# A nanobody against dihydroneopterin aldolase

Target, dihydroneopterin aldolase from Alphaproteobacteria: MTTRDRIFVRDFVLPAEIGIYGHEFGRTQKVRFNVTVELAGSTRGARDLTTVMSYDIVTDAIRAILARGHIQFVEMLAEEIADAVLADERAACVHVRVEKLEIIDGGVGVEIVRERRAPGG

Starting nanobody: QVQLQESGGGLVQAGGSLRLSCAASGSIGSIIFMGWYRQAPGKQREFVAISLKKSTAYAGSVKGRFTISRDNAKNTVYLQMNSLEPEDTAVYYCNVMDLDGRYWGQGTQVTVSA

This is the structural model for those sequences.
Amino acid sequence: MTTRDRIFVRDFVLPAEIGIYGHEFGRTQKVRFNVTVELAGSTRGARDLTTVMSYDIVTDAIRAILARGHIQFVEMLAEEIADAVLADERAACVHVRVEKLEIIDGGVGVEIVRERRAPGG
Amino acid sequence: QVQLQESGGGLVQAGGSLRLSCAASGSIGSIIFMGWYRQAPGKQREFVAISLKKSTAYAGSVKGRFTISRDNAKNTVYLQMNSLEPEDTAVYYCNVMDLDGRYWGQGTQVTVSA
Repeated sequence: MTTRDRIFVRDFVLPAEIGIYGHEFGRTQKVRFNVTVELAGSTRGARDLTTVMSYDIVTDAIRAILARGHIQFVEMLAEEIADAVLADERAACVHVRVEKLEIIDGGVGVEIVRERRAPGG
Repeated sequence: QVQLQESGGGLVQAGGSLRLSCAASGSIGSIIFMGWYRQAPGKQREFVAISLKKSTAYAGSVKGRFTISRDNAKNTVYLQMNSLEPEDTAVYYCNVMDLDGRYWGQGTQVTVSA
């Protein structure tokens, strides 16, 4: 069996300073985040706080990235989220979807998948 | 509306300590983060420290010397600044983000003399 346990953050909406057009600076717009993390290990045996800690790591990573300043591209935001999540060794793979919600009546954005690369192969 | 009141700045000799406070008032809803930024003369505003829901983060230049903490009952964030150096001289700004936007305080001057 090679399936991995997953944690996720679904439809997490925050105000973000994002975009390259002049009218997007100095203000926020709603951005929707969907992040699924495939865990490297199993929580076999005892119950613990892994799920609570892991999902908080993801939401706090998003908050920290938004706090640093204005982000030009949704692609950059998605990559930074993936990198922040994969810095935790418990994460084997991360799926990140970032959607701007104020461009159309719906969402536009990017979706990426990034895997932890095994060193030395 | 969130209103921010900073205090605690001043003049201090190198090696000294200061504690900054920032009280948030008004329509305080779901706060996403509270933090501190600084701006030295002629430089861009830079990140110092942030209090998130479950964690904190620091700029590399202040890690180990500065400590951010939060009193949720008072909606107040603190920055304990130890081992101050002249390069820490700046106006320190409180920053809060909630679901409606991002808010800045007016700033408090910190001056560290050699």

All structures and binding effects here were computed rather than measured.

## CDR2, CDR1 and the target helix

The first mutation was Ser55Ala in CDR2 (numbering runs sequentially along each chain). Ser55 hydrogen-bonded to target Asp60 through both backbone and side chain. Predicted affinity declined from that of the parent, the best design so far. The mutant could not be placed reliably, probably because alanine lacks the hydroxyl that engaged the carboxylate.

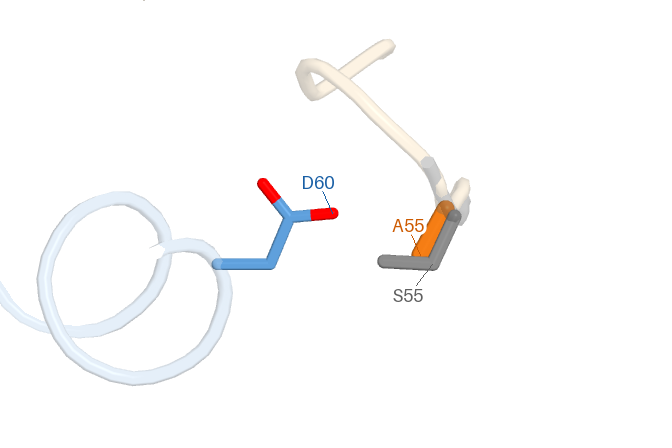
Ser55Ala beside target Asp60, with the old side chain gray, the new one orange and target residues blue. Throughout, dashed lines are the polar contacts of just the one model drawn; the description keeps to bonds found in a majority of the models.

Phe33Glu/Lys54Asp replaced a CDR1 ring resting on target Ala67 and a CDR2 lysine that lay against target Asp56, its backbone bonded to Asp60. As a result, much of the predicted affinity was lost. No dependable pose emerged. Removing a nonpolar contact or bringing acid near two aspartates could each have been responsible.

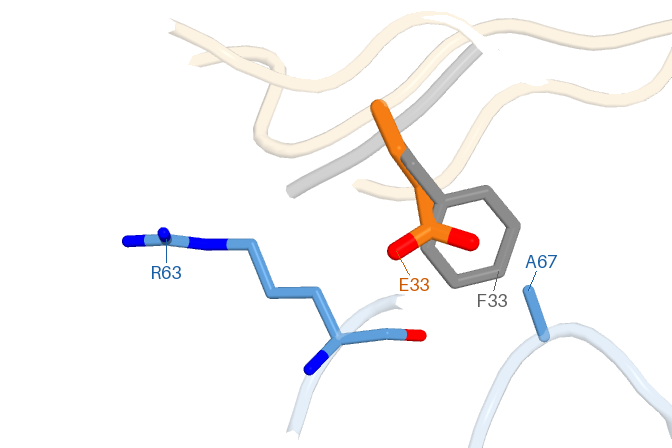
Phe33Glu laid onto the parent's pose, with target Arg63 and Ala67.

Leu52Phe/Leu99Gly changed a CDR2 leucine nestled among target Asp60, Arg63 and Ala64, and a CDR3 leucine grazing target Val13 and Pro15. Our model estimated that the pair greatly diminished binding. Placement became uncertain; the ring may have crowded the helix, although its effect was not isolated.

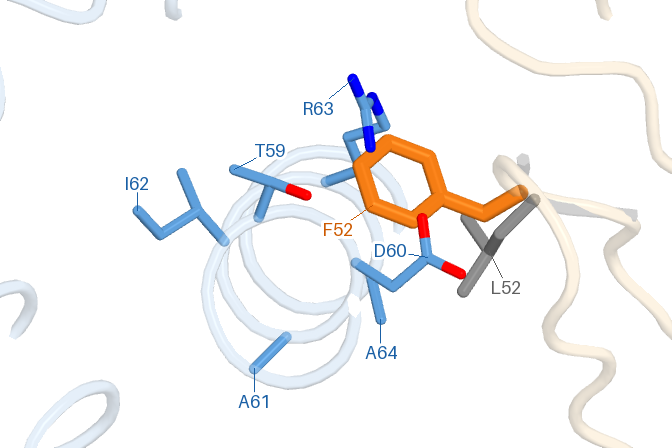
Leu52Phe laid onto the parent's pose, with target Thr59 through Ala64.

## CDR3 and the target loops

Gly101Lys added a long, charged side chain where the binder only brushed target Thr28. Predicted affinity fell far below the parent's. The mutant had no reliable pose, suggesting that the loop needed glycine's small size or backbone freedom.

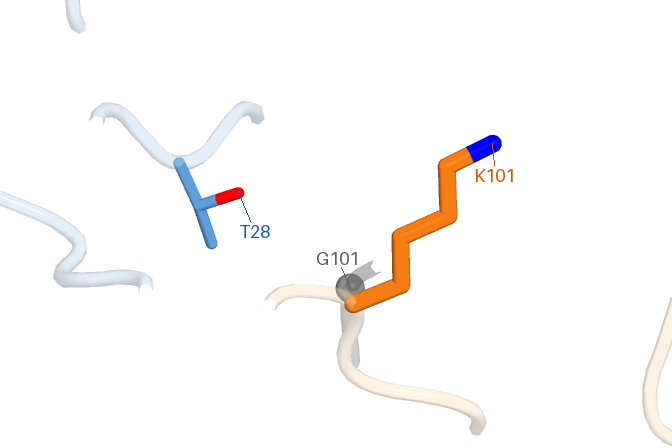
Gly101Lys laid onto the parent's pose, near target Thr28.

Asp98Glu/Arg102Met altered an aspartate skimming target Pro15 and an arginine that formed a salt bridge with target Glu17, leaned on Ala67 and bonded to its backbone. The result was a large loss of computed affinity. The complex was too uncertain to interpret, and either the missing polar contacts or a disturbed loop could have mattered.

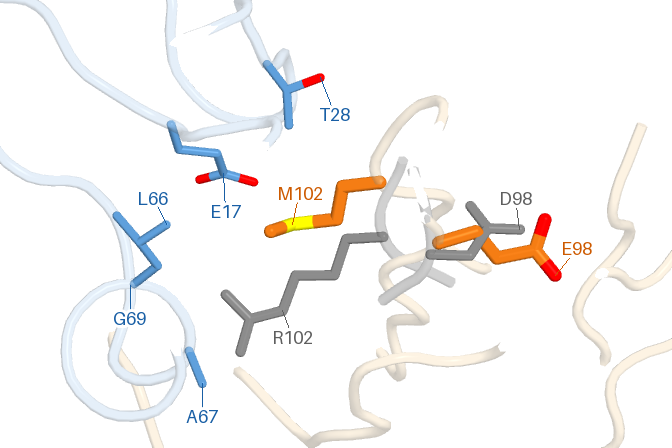
Asp98Glu/Arg102Met with target Glu17, Thr28, Leu66 and Ala67.

## Along the helix from Asp56 to Ala67

Lys54Glu/Ser55Asn changed two binder residues hydrogen-bonded to target Asp60, the lysine also touching Asp56. Our model estimated that binding weakened sharply. It found no convincing pose, plausibly because glutamate faced like charges or asparagine could not reproduce serine's bonding geometry.

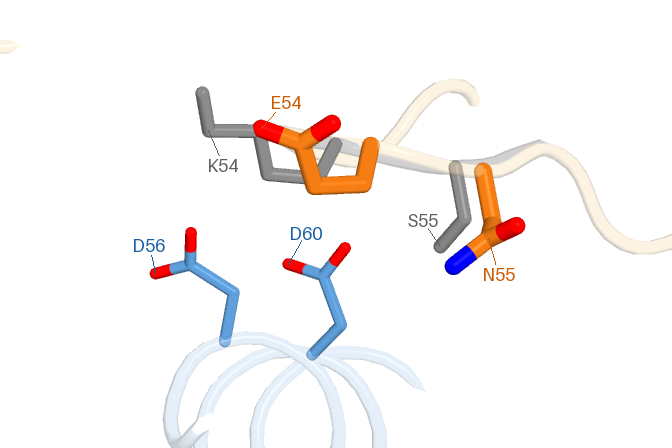
Lys54Glu/Ser55Asn with target Asp56 and Asp60.

Ile50Leu reshaped a CDR2 side chain that sat against target Ala67. Predicted affinity improved, and this mutant became the parent. Leu50 kept that contact and also reached target Ala64. Moving the branch point outward may have fitted the helix better, though the added contact was not necessarily the cause.

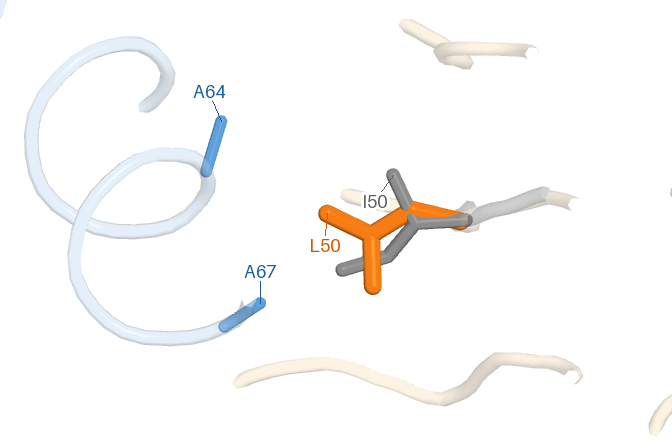
Ile50Leu with target Ala64 and Ala67.

## The CDR3 edge and the CDR2 turn

Gly101Leu put a nonpolar side chain at the binder's faint contact with target Thr28. As a result, expected affinity dropped steeply. No trustworthy pose remained. Since lysine had behaved alike, bulk or backbone restriction seemed a likelier cause than charge.

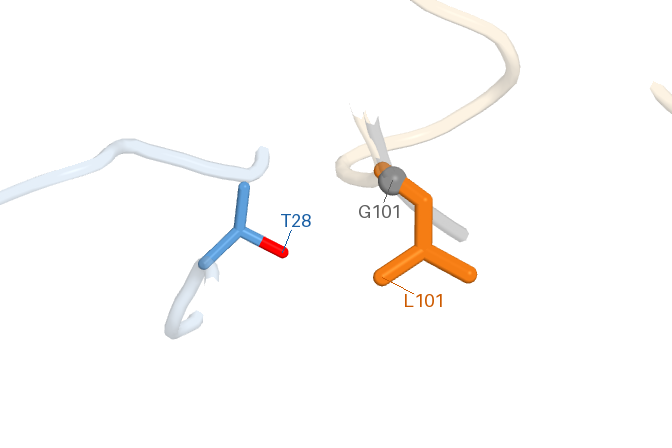
Gly101Leu laid onto the parent's pose, near target Thr28.

Ser55Gly/Leu99Ala removed the hydroxyl bonded to target Asp60 and shortened a leucine just reaching target Pro15 and Lys30. Our model estimated far weaker binding. The mutant could not be positioned with confidence, consistent with a need for the hydroxyl, although both mutations may have contributed.

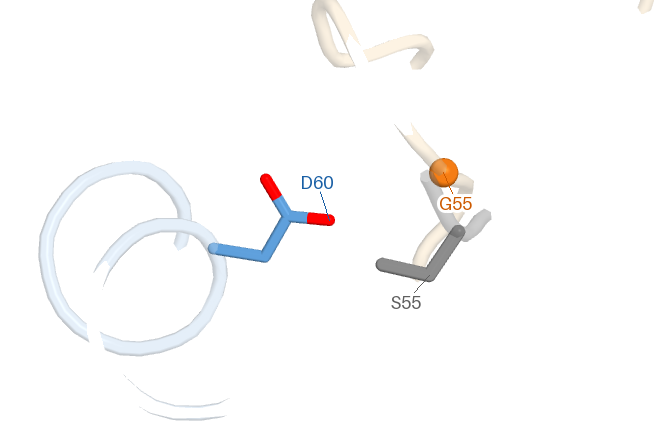
Ser55Gly beside target Asp60.

Lys54Ser replaced the lysine that lay along target Asp56 and made a backbone bond to Asp60. Predicted affinity showed no real departure from the parent, which was retained. Ser54 kept both contacts and added a hydrogen bond to target Asp56, perhaps offsetting the lost positive charge.

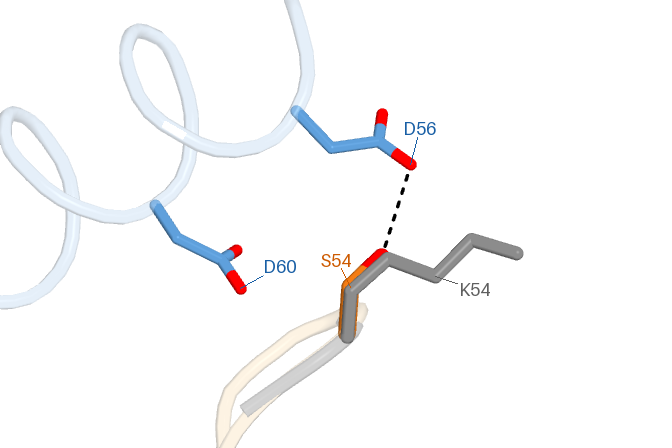
Lys54Ser with target Asp56 and Asp60.

Leu99Gly, now alone, deleted the side chain at the binder's light contact with target Pro15 and Lys30. Modelled affinity was lost as a result. Gly99 still grazed both residues, so the contacts did not explain the decline; a floppier CDR3 was one possibility.

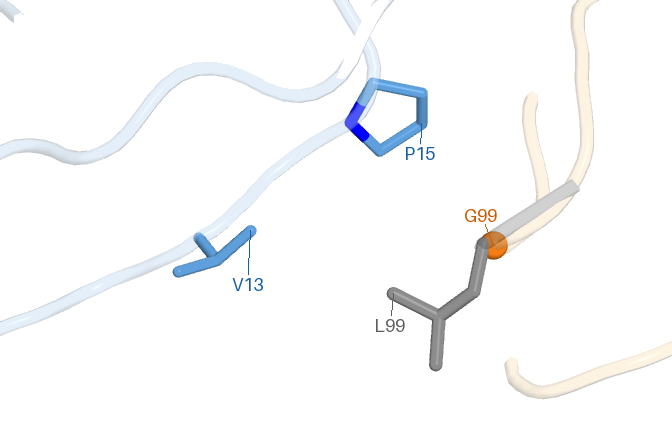
Leu99Gly with target Val13 and Pro15.

Lys53Ile/Gly101Asp changed a lysine that rested on target Arg63 and bonded through its backbone to Asp60, along with the glycine near target Thr28. Our model estimated that binding was greatly diminished. The pose was unreliable. Given the earlier mutants at 101, losing glycine could have sufficed, leaving isoleucine's effect unknown.

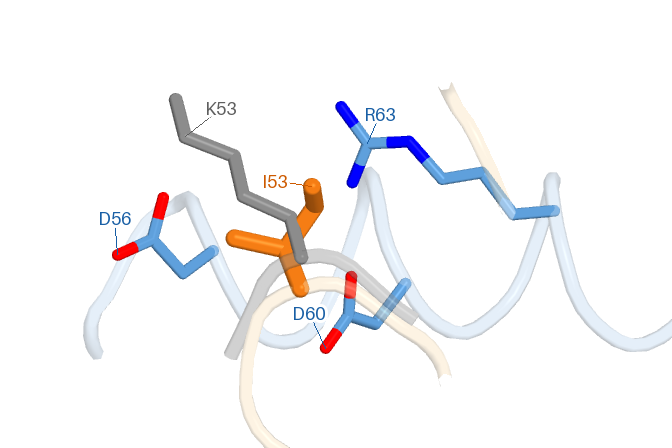
Lys53Ile with target Asp56, Asp60 and Arg63.

Ser55Arg put a positive charge in place of the serine bonded to target Asp60. Predicted affinity ended far below the parent's. Arg55 only skimmed target Ile57 and Asp60, and the hydrogen bonds were gone. Opposite charge apparently could not substitute for a short, well-placed donor.

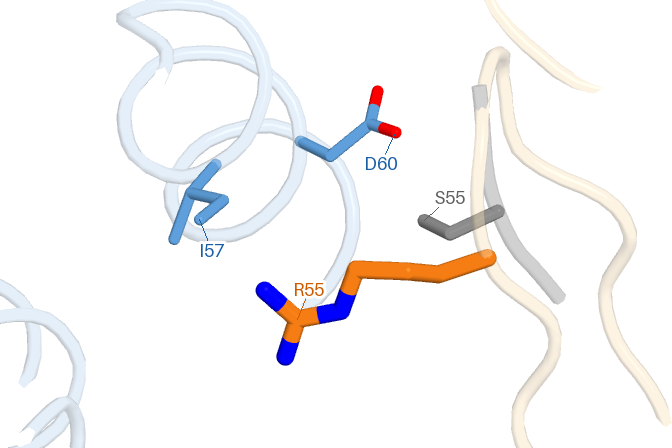
Ser55Arg with target Ile57 and Asp60.

## Around target Arg63 and Glu17

Ile32Val/Lys54Phe trimmed a CDR1 residue touching target Leu14, Pro15 and Arg63, and replaced the lysine beside target Asp56 and Asp60. As a result, predicted affinity was gained, and both mutations were carried forward. Val32 gave up the Pro15 contact, while Phe54 kept the backbone bond and lay against both aspartates. The ring may have covered the helix more fully, but neither mutation was tested alone.

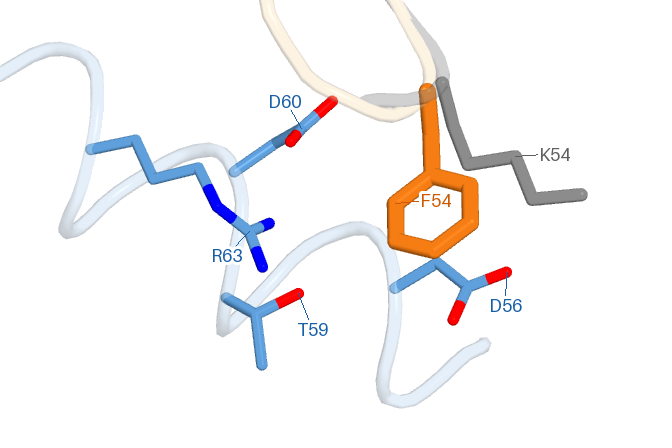
Lys54Phe with target Asp56, Thr59, Asp60 and Arg63.

Lys53Arg/Phe54Tyr made conservative changes to the lysine close to target Arg63 and the ring covering target Asp56 and Asp60. Our model estimated essentially unchanged binding, so the parent stayed. The contacts persisted too: Arg53 still faced a like charge, and the tyrosine hydroxyl found no new partner.

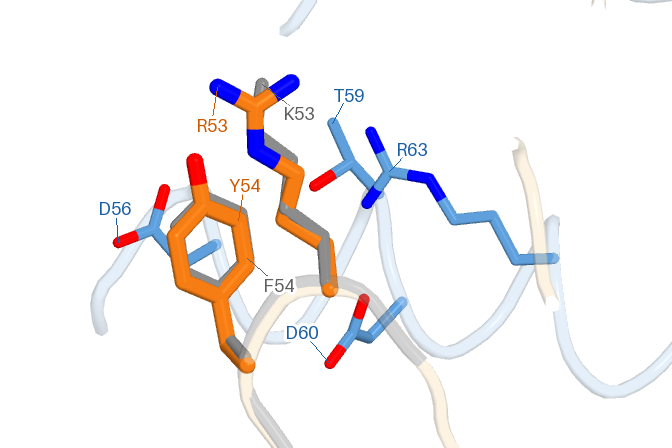
Lys53Arg/Phe54Tyr with target Asp56, Thr59, Asp60 and Arg63.

Lys53Ala/Arg102Leu removed two positive charges from the binder. Lys53 sat near target Arg63, while Arg102 paired with target Glu17 and bonded to the backbone of Leu66 and Ala67. Predicted affinity rose, making this mutant the parent. Ala53 kept its backbone bond to target Asp60 and its contact with Arg63. Leu102 lost the polar bonds but rested against target Glu17, and binder Phe33 gained contact with target Leu66. Relieved repulsion or better packing could have explained the gain; in this combination, the salt bridge was dispensable.

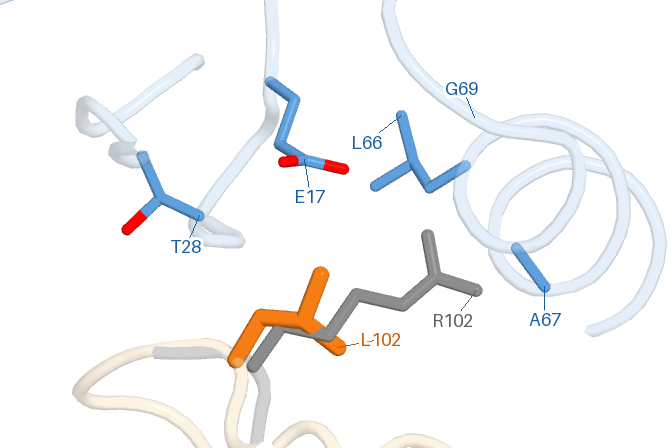
Arg102Leu with target Glu17, Thr28, Leu66 and Ala67.

## The periphery and the helix alanines

Ser30Asp introduced an acid at a CDR1 position with no steady target contact. Computed affinity was neither gained nor lost, and the parent was kept. Asp30 likewise made no lasting contact, which probably explained the tolerance.

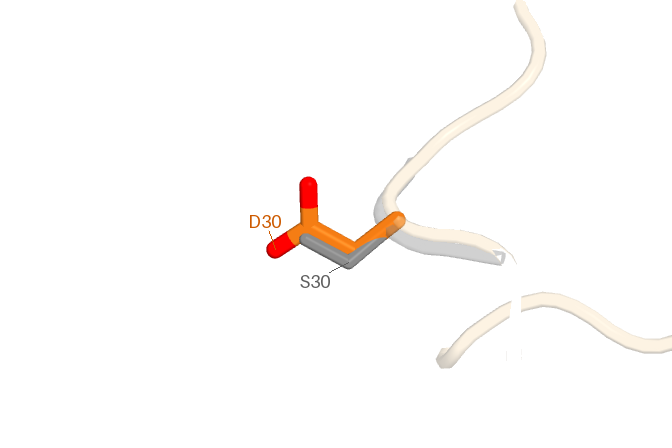
Ser30Asp, with no target residue near enough to draw.

Leu50Val/Asp100Asn shortened the leucine spanning target Ala64 and Ala67 and neutralized a CDR3 residue brushing target Pro15, Thr28 and Lys30. Our model estimated about the same binding, and neither mutation was kept. Asn100 preserved the light contacts, while Val50 touched only Ala67. Either reaching Ala64 mattered little or the asparagine compensated.

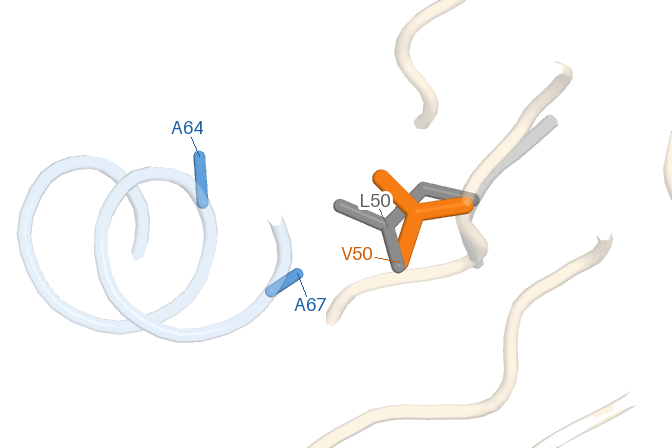
Leu50Val with target Ala64 and Ala67.

## The whole interface

The best design carried Ile32Val/Ile50Leu/Lys53Ala/Lys54Phe/Arg102Leu. It was predicted to bind far better than the starting nanobody, with a confidently modelled interface.

Final sequence: QVQLQESGGGLVQAGGSLRLSCAASGSIGSIVFMGWYRQAPGKQREFVALSLAFSTAYAGSVKGRFTISRDNAKNTVYLQMNSLEPEDTAVYYCNVMDLDGLYWGQGTQVTVSA

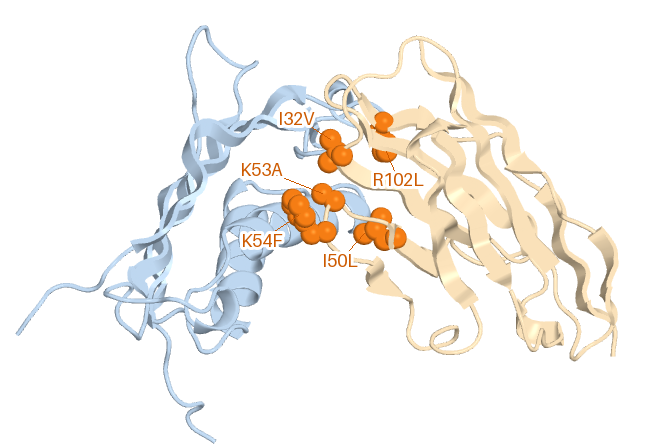
The final complex, with the target pale blue, the binder pale orange and side chains that differ from the start as orange spheres.

The predictions favored a binder whose CDR2 gripped target Asp60 through the backbone of positions 53 to 55 and the hydroxyl of Ser55. Around this anchor they favored a small neutral residue at 53, facing target Arg63, and an aromatic ring at 54, although each arrived with a second mutation. Nonpolar binder residues Phe33, Leu50 and Leu52 covered the helix through target Ala67, whose backbone bonded to framework Tyr37.

Beside the helix, nonpolar side chains also featured: binder Val32 met target Leu14, Met97 met target Pro15, and Leu102 met target Glu17. In CDR3 the predictions favored keeping Gly101 and Leu99, whose backbone bonded to target Lys30 in the final complex. They argued against replacing Ser55, adding a side chain at 101 or putting glycine at 99. Less certainly, because the evidence came from paired mutations, they also disfavored acids at 33 or 54 and a bulky ring at 52.